Mutations in a minibinder modelled against a bacterial DUF1320 family protein

A leucine on a helix of the target, a bacterial DUF1320 family protein, lies against several side chains of an 89-residue minibinder at once. All structures and effects described here are predictions from modelling, and none has been checked by experiment.

Target sequence: MAVYTSIEDLEKRLDPQVLAGLADDVNPLPDIDDALTRDIIQQAIGDGGSLVDSYLMGRVDLADPLVMAGLERINATLALYFLYRRRYVDDSLNPLSASREAVESFMAEVANGNARLGGDPGQPQMAGWSSTQDSEGVFDQRKLSGF

Starting binder sequence: SYFGGGALALLPTGEASIVYSIEEAEEDMKYFKEMIESGEYAEKAQKLYDAAEELLDLAKDIKKSGNYNYEDNPDYIKANKNYLKILLQ

Co-folded model of the target and the binder:
């Protein structure tokens, strides 16, 4: 399972006590070093990474460190959304729901546009990430990128 | 130093999240300036530097206003999407 962020990266975005508290149903005092807490956080990271792959695998240049930084931000946003979902079942109450919608909408535009965003030679703008021409459907993306 | 991201964490914690985003944008600008000076990815790094500066200014305005509501800060959200777009080009 590919992942583009880490627990250490999430600790930069959210107070570690708050982060641990989102992933701990048992202990009276959250501890970011607790093994079960870290497993729950890592699962959320994995879920986020899988979602990134479902939209973007084979469509971005993983050799470009700036692309990898962009994927890290998206994966981190998705992971935090999934962790807050443990506390806020109703998406309208989840503090990350708008951020998730923004990044997922962006990823969908990339998936429906050109075949590769960062690897598209000589195409710096912007016929725009038109979804009309090259998309066989989001669900077929993995068949095309897995090889 | 490596390149981190934090701009999309604006809404979970209000003030703390925006303070982190300011720090992140400042770190990003420093990183991109080094890339520009080295010549490595210089054109893309210049676009990212300008986008990070816009994010920084907007984040400072949000902090000054104290209004962290996502719907009240559409320019910041748009700037974040633009930043991601440039990163992934």
């Amino acid at each position: 399972m590919a992942v583009y962020t880490s627990i250490e990266d999430l600790e930069k975005r959210l107070d570690p006590q708050v982060l641990a508290g989102l992933a701990d149903d048992v202990n009276p005092l959250p501890d970011i070093d607790d093994a079960l807490t870290r497993d729950i956080i890592q699962q959320a990271i994995g879920d986020g990474g899988s979602l990134v792959d479902s939209y973007l695998m084979g469509r971005v240049d993983l050799a470009d460190p700036l692309v990898m930084a962009g994927l890290e931000r998206i994966n981190a946003t998705l992971a935090l959304y999934f962790l807050y979902r443990r506390r806020y079942v109703d998406d309208s109450l989840n503090p990350l729901s708008a951020s998730r919608e923004a990044v997922e909408s962006f990823m969908a535009e990339v998936a429906n546009g050109n075949a590769r965003l960062g690897g598209d030679p000589g195409q710096p703008q912007m016929a725009g990430w038109s979804s009309t021409q090259d998309s066989e459907g989001v669900f077929d993306q993995r068949k095309l990128s897995g090889f | 130093s490596y390149f981190g991201g934090g701009a999309l964490a604006l809404l979970p914690t209000g003030e703390a999240s925006i303070v982190y985003s300011i720090e992140e944008a400042e770190e990003d600008m420093k990183y991109f300036k080094e890339m520009i000076e080295s010549g490595e990815y210089a054109e893309k790094a210049q676009k990212l530097y300008d986008a990070a500066e816009e994010l920084l200014d907007l984040a400072k305005d949000i902090k000054k206003s104290g209004n962290y509501n996502y719907e009240d800060n559409p320019d910041y959200i748009k700037a974040n999407k633009n930043y991601l777009k440039i990163l992934l080009q």

That leucine is target Leu66, initially contacted by binder Phe32 and Met35 (helix 1), Lys44 and Leu48 (helix 2), and Leu87 (helix 3). Helix 3 also covers a largely nonpolar target surface that includes Val67, Gly70, Leu71, Ile74, Phe106 and Leu117. All mutations are in the binder. Each mutant is built on and compared with the template, the best design up to that point, which changes only where stated.

The complex formed with Y20R is predicted to be tighter than with the starting binder. Tyr20, in helix 1, rests against target Lys12 and Arg13, whereas the arginine only grazes Arg13 and the binder shifts. These contacts do not explain the gain, particularly as the new charge lies beside two basic residues. Y20R becomes the template.

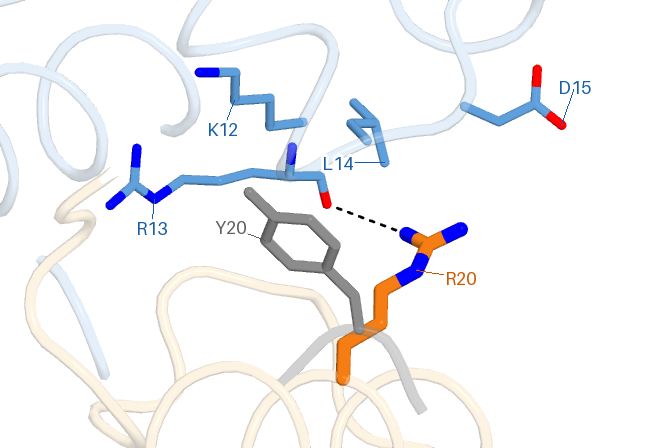
Y20R near target Lys12, Arg13, Leu14 and Asp15, with the old side chain in gray, the new one in orange and target residues in blue. Each close-up shows one of several predicted models, with close polar atoms joined by dashes; the description keeps to bonds found in a majority of the models.

With M35E, predicted binding drops sharply. Met35 of helix 1 contacts target Leu66, and the glutamate mutant cannot be placed reliably on the target. A carboxylate is costly to strip of water and is probably a poor replacement for methionine against a leucine.

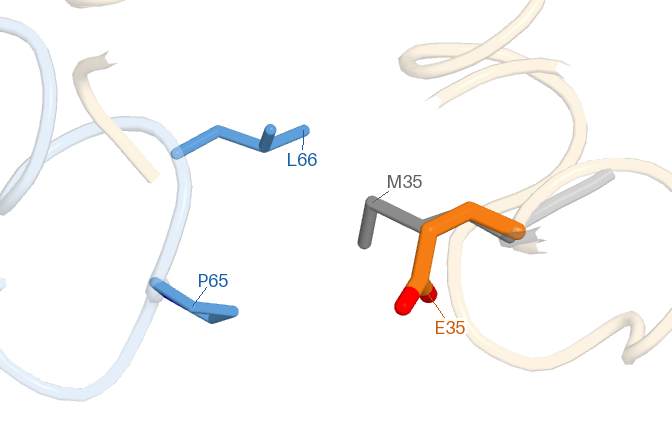
M35E beside target Pro65 and Leu66.

L8S is classed as neutral for predicted affinity. In the template, Leu8 of the N-terminal loop has no persistent contact with the target, and serine makes none either. The binder shifts and its Leu11 gains a contact with target Pro95, without net benefit.

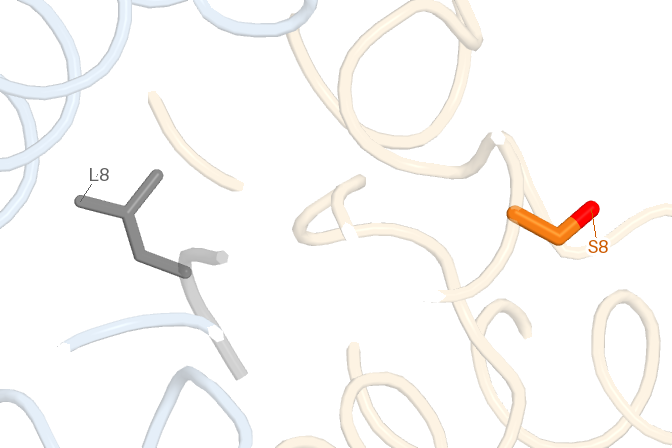
L8S, with no target residue close enough to be shown.

For L11D/Y41E, modelling indicates severely impaired binding. Both positions are in loops: Leu11 brushes target Arg13 and Leu14, and Tyr41 lies on target Asp64 and Pro65. The mutant has no dependable binding arrangement. Glutamate at 41 may be repelled by Asp64, but the two mutations cannot be separated.

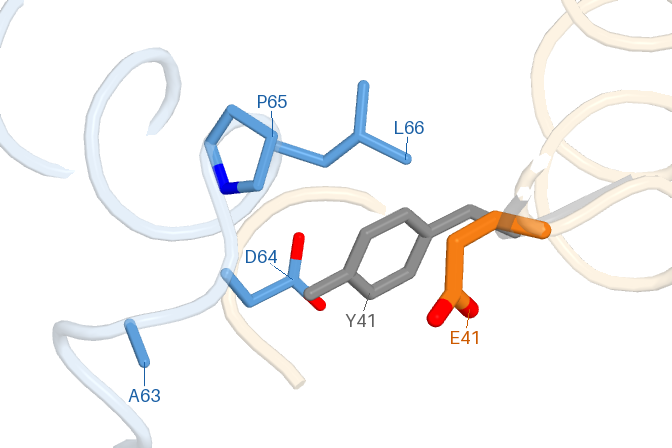
Y41E beside target Ala63, Asp64, Pro65 and Leu66.

The L88F mutant is expected to associate about as readily as the template. Leu88, at the end of helix 3, contacts target Val67, Gly70, Leu71, Phe106 and Leu117. Phenylalanine keeps the first four and trades Leu117 for Val60 and Ile74. As the binder shifts, its Tyr83, Leu84 and Leu87 lose contact with target Arg73, Ile74 and Gly70, respectively. The ring appears to fit, with its gains offset by its neighbours' losses.

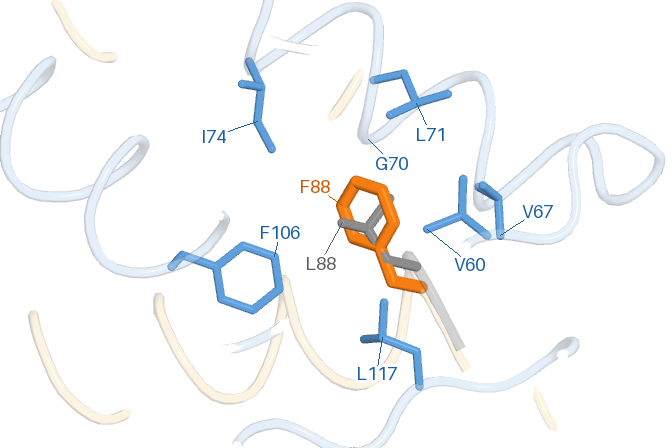
L88F among target Val60, Val67, Gly70, Leu71, Ile74, Phe106 and Leu117.

Under F3L/Y41D, the modelled interface becomes much weaker. Phe3, in the N-terminal loop, contacts target Leu66 and Ala69, while Tyr41 covers target Asp64 and Pro65. No reliable complex emerges for the mutant. An acid again replaces a ring beside Asp64, a plausible liability, although the change at position 3 may contribute.

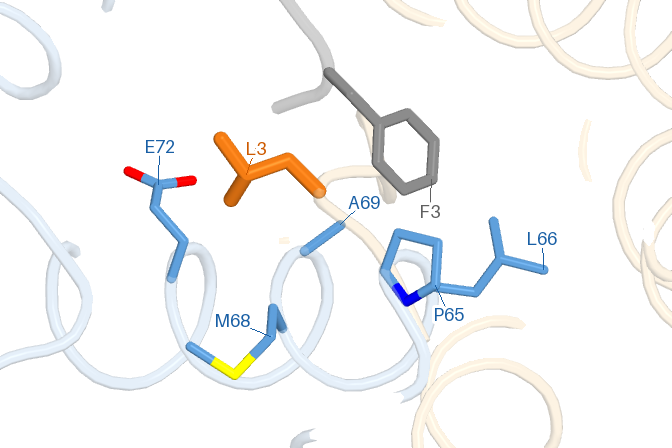
F3L near target Pro65, Leu66, Met68, Ala69 and Glu72.

The complex with F32A/E71D is likely to be far looser than with the template. Phe32 of helix 1 touches target Leu66, and Glu71, in a binder loop, touches target Ala98. The mutant's position on the target is uncertain. Alanine removes a large nonpolar surface and aspartate shortens the loop residue's reach, so either could be responsible.

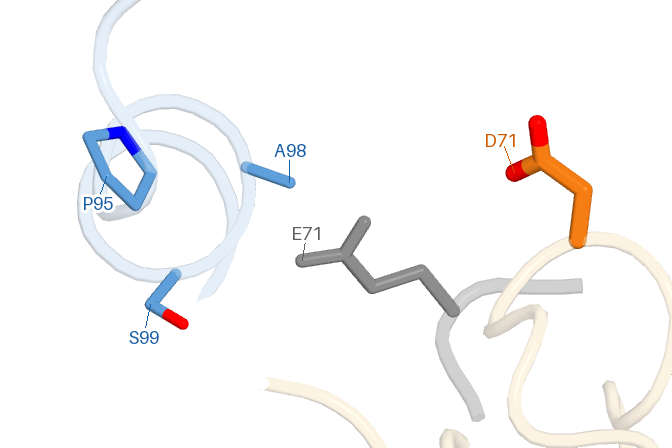
E71D near target Pro95, Ala98 and Ser99.

Predicted binding goes down with G6A/R20F. Gly6, in the N-terminal loop, lightly touches target Arg73, whereas alanine has no lasting contact. Phe20 lies more fully against target Arg13 than Arg20 does, but the binder shifts, losing the salt bridge from its Lys81 to target Glu109 and the contact of its Leu84 with target Ile74. These helix 3 losses may outweigh the local gain, and neither mutation alone can be blamed.

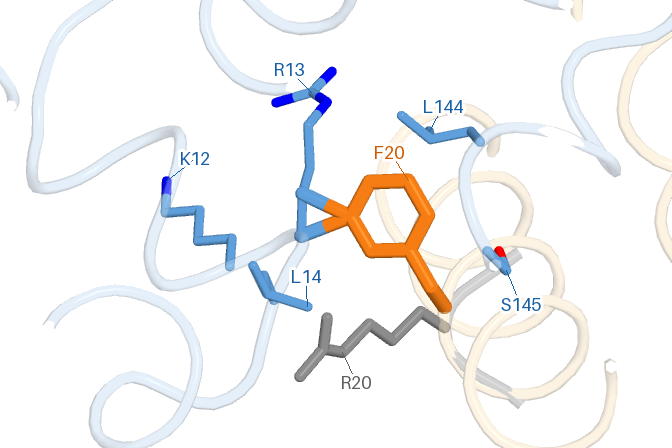
R20F near target Lys12, Arg13, Leu14, Leu144 and Ser145.

L10Y falls in the affinity-reducing class, according to the model. Leu10, in the N-terminal loop, contacts target Arg13 and Thr77. Tyrosine retains Thr77 and adds a backbone hydrogen bond with target Ser99 but gives up Arg13, and binder Gln89 leaves target Leu117. The larger side chain seems to displace the binder at a cost that the new bond does not repay.

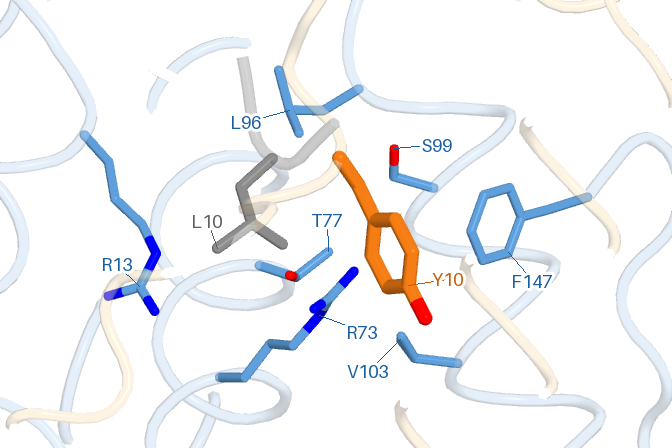
L10Y with target Arg13, Arg73, Thr77, Leu96, Ser99, Val103 and Phe147.

For R20L/L48D, the prediction is greatly impaired binding. Arg20 has only a marginal contact with target Arg13, whereas Leu48 of helix 2 belongs to the group around target Leu66. The mutant finds no well-defined placement. A charge in that nonpolar group is the likelier cause, though an effect of Leu20 is not excluded.

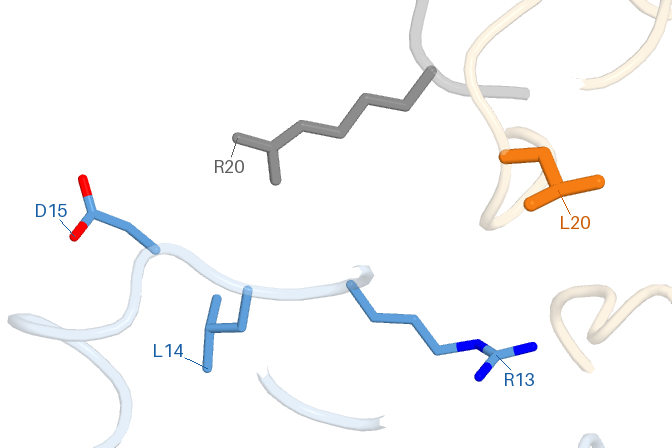
R20L beside target Arg13, Leu14 and Asp15.

The L88K mutant is predicted to associate far less readily than the template. Leu88's contacts with target Val67, Gly70, Leu71, Phe106 and Leu117 all disappear. The binder adopts a different orientation, with the lysine touching target Ala102 and forming a salt bridge to target Glu101. Since phenylalanine is tolerated here, this pocket appears to accept extra bulk much more easily than a charge.

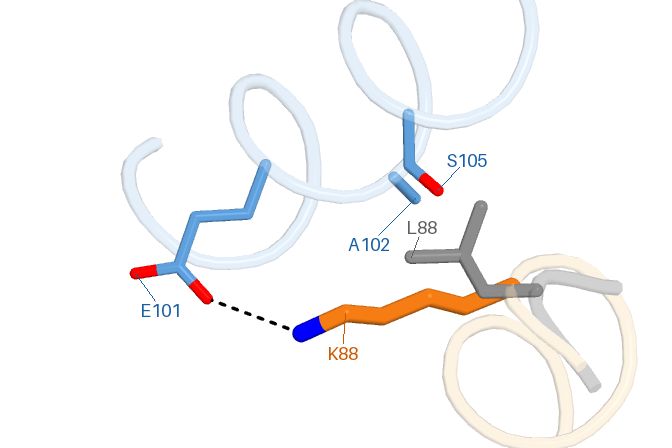
L88K near target Glu101, Ala102 and Ser105.

Under K44G, the computed interface weakens greatly. Lys44 of helix 2 forms a salt bridge with target Asp64 and also leans on target Leu66, a double role suited to its charged tip and aliphatic stem. Glycine can provide neither interaction and may also destabilize the helix. The mutant yields no trustworthy model of the complex.

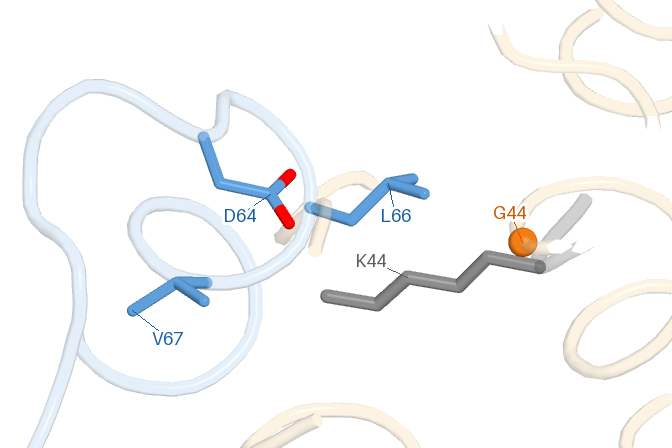
K44G beside target Asp64, Leu66 and Val67.

The complex with K44L/Y83A is likely much looser than with the template, and its geometry is unresolved. Leucine could in principle preserve Lys44's contact with target Leu66, but not the salt bridge to Asp64. Alanine removes the helix 3 ring that lies against target Arg73. The result is consistent with a need for lysine's charge, but the loss of Tyr83 confounds it.

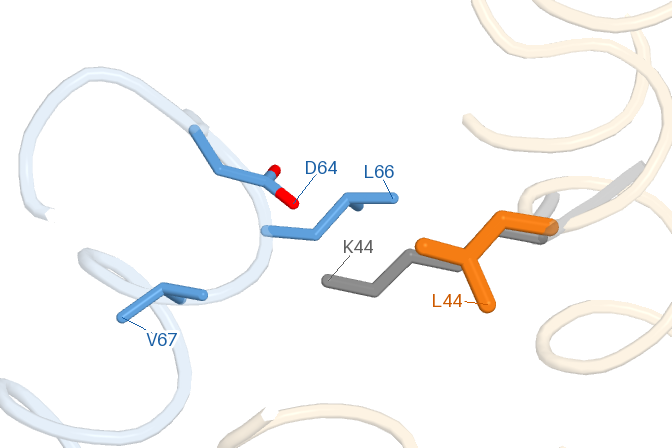
K44L beside target Asp64, Leu66 and Val67.

With A7L, predicted binding stays about where it is. Alanine and leucine at this N-terminal loop position both just skim target Arg73, so the added nonpolar surface apparently finds nothing to fill.

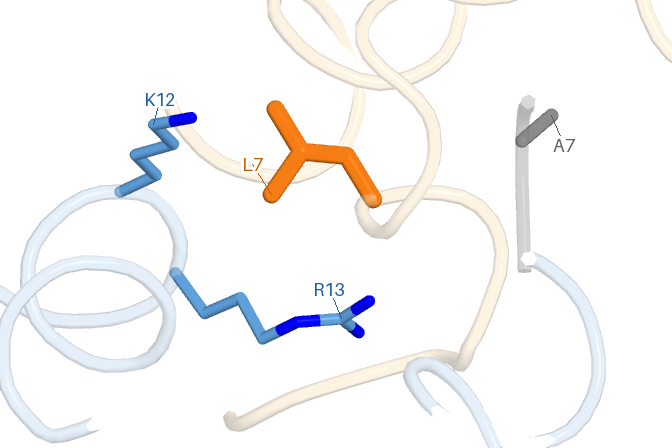
A7L near target Lys12 and Arg13.

K44D/L87I is classed as strongly reducing predicted affinity. Lys44 normally pairs with target Asp64, while Leu87 of helix 3 contacts target Leu66 and Gly70 and shares a backbone-to-backbone hydrogen bond with target Val67. The mutant cannot be positioned with confidence. Aspartate would turn an attraction into a repulsion, and β-branched isoleucine may fit the helix less well. All three mutants lacking Lys44 fare badly, although only K44G isolates the position.

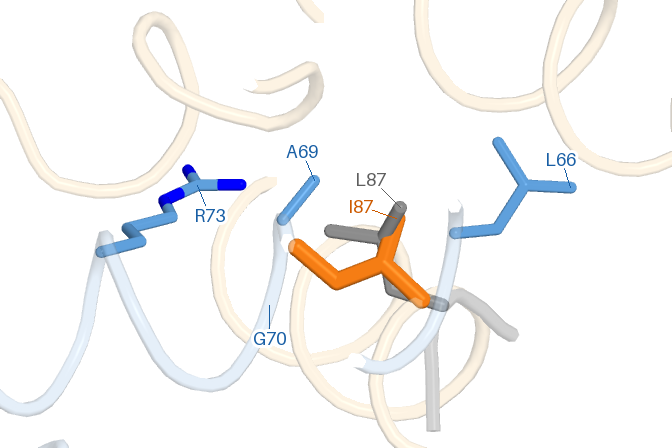
L87I beside target Leu66, Ala69, Gly70 and Arg73.

For S1Q/L87F, modelling indicates improved binding. Neither serine nor glutamine at the N-terminus holds a consistent target contact in this comparison. Phe87 keeps the leucine's contacts with target Leu66 and Gly70 and the backbone bond to Val67, and adds Ala69 and Arg73 as the binder shifts. The small glycine and alanine plausibly leave room for a ring against the target helix, making L87F the likelier contributor, though it is not tested alone. Both mutations enter the template.

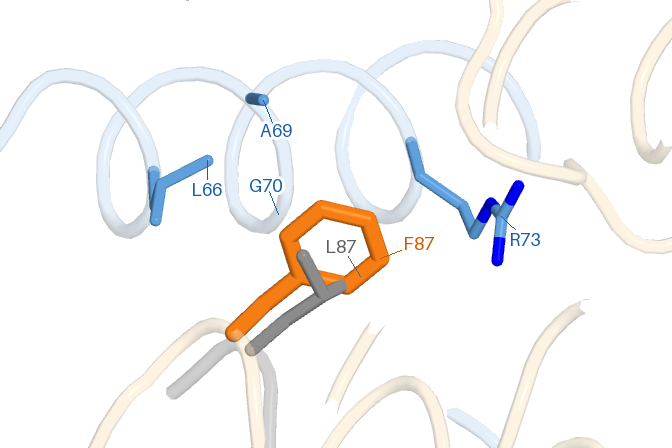
L87F beside target Leu66, Ala69, Gly70 and Arg73.

The R20K/E54D mutant is expected to associate more readily than this template. Arg20, which now hydrogen-bonds to the backbone of target Lys12, gives way to a lysine lying against target Arg13 and Leu14. Position 54, in helix 2, has no regular target contact with either acid. The binder shifts, bringing its Pro12 onto target Pro95 and its Leu88 onto target Val60. This added nonpolar contact may explain the gain, which cannot be assigned to one mutation. Both are carried forward.

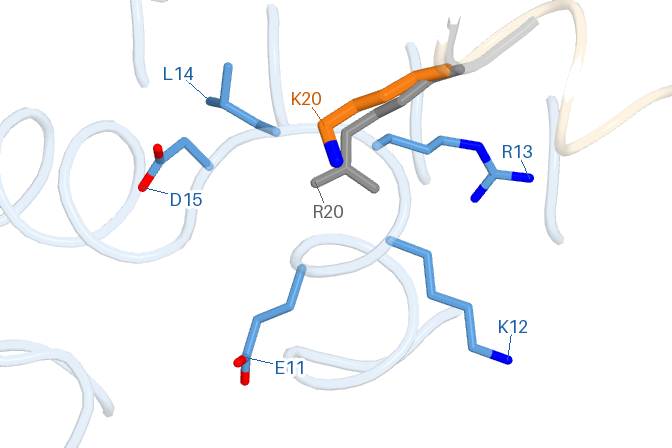
R20K near target Glu11, Lys12, Arg13, Leu14 and Asp15.

Under F3L, the modelled interface is neither appreciably stronger nor weaker. Phe3 now only grazes target Arg87, and leucine makes no stable contact. Binder Pro12 loses target Leu96 and binder Glu71 loses its hydrogen bond to target Ser99, at no evident cost. This points toward Y41D as the problem in F3L/Y41D, but only tentatively, because Phe3 sits elsewhere in that earlier template.

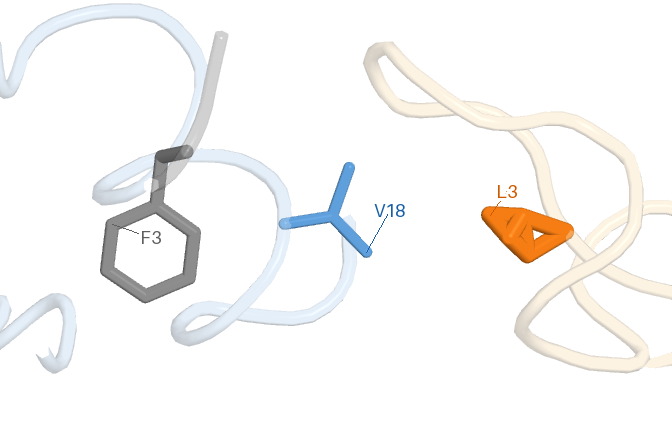
F3L near target Val18.

The complex with A52L is likely far looser than with the template. Ala52, in helix 2, has no sustained contact with the target, yet the mutant has no reliable bound position. Interface contacts do not account for this; the larger side chain may disturb the packing of the binder's own helices.

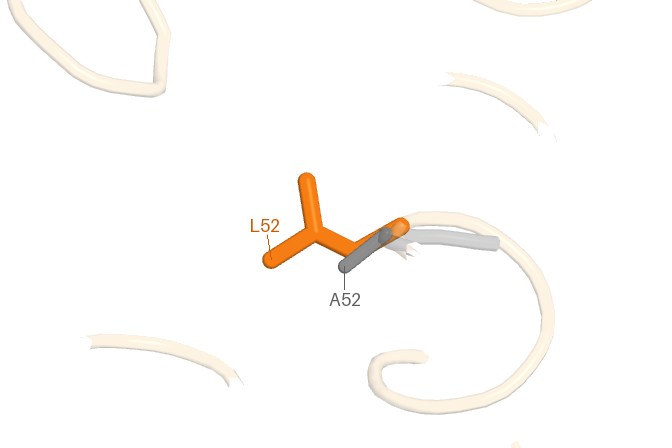
A52L, with no target residue close enough to be shown.

The best design overall is S1Q/Y20K/E54D/L87F relative to the starting binder, and it is predicted to bind far better, with a confidently modelled interface.

Final binder sequence: QYFGGGALALLPTGEASIVKSIEEAEEDMKYFKEMIESGEYAEKAQKLYDAAEDLLDLAKDIKKSGNYNYEDNPDYIKANKNYLKIFLQ

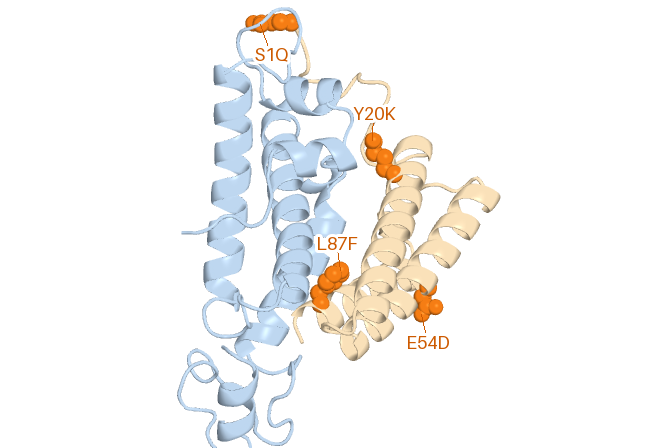
The final complex, with the target in pale blue, the binder in pale orange and side chains that differ from the start as orange spheres.

The predictions favor a binder that surrounds target Leu66 with nonpolar surface, supplied by Phe32, Met35, Tyr41 and Leu48, together with a Lys44 that also pairs with target Asp64. On helix 3, they favor an aromatic ring at 87 over target Ala69, Gly70 and Arg73, and leucine or phenylalanine at 88 in the pocket around target Val67, Leu71 and Phe106. At position 20, the better designs carry lysine or arginine. The final model also has salt bridges from binder Glu24 to target Arg13 and Arg73, from binder Asp28 to target Arg73, and from binder Lys81 to target Glu109, though these binder positions are not varied. Binder positions 3, 7 and 8 tolerate the single mutations tried.

The predictions argue against an acid at binder position 35, lysine at 88, loss of Lys44, tyrosine at 10 and leucine at 52. Acids at 41 and 48 also appear unfavorable, although that evidence comes only from double mutants.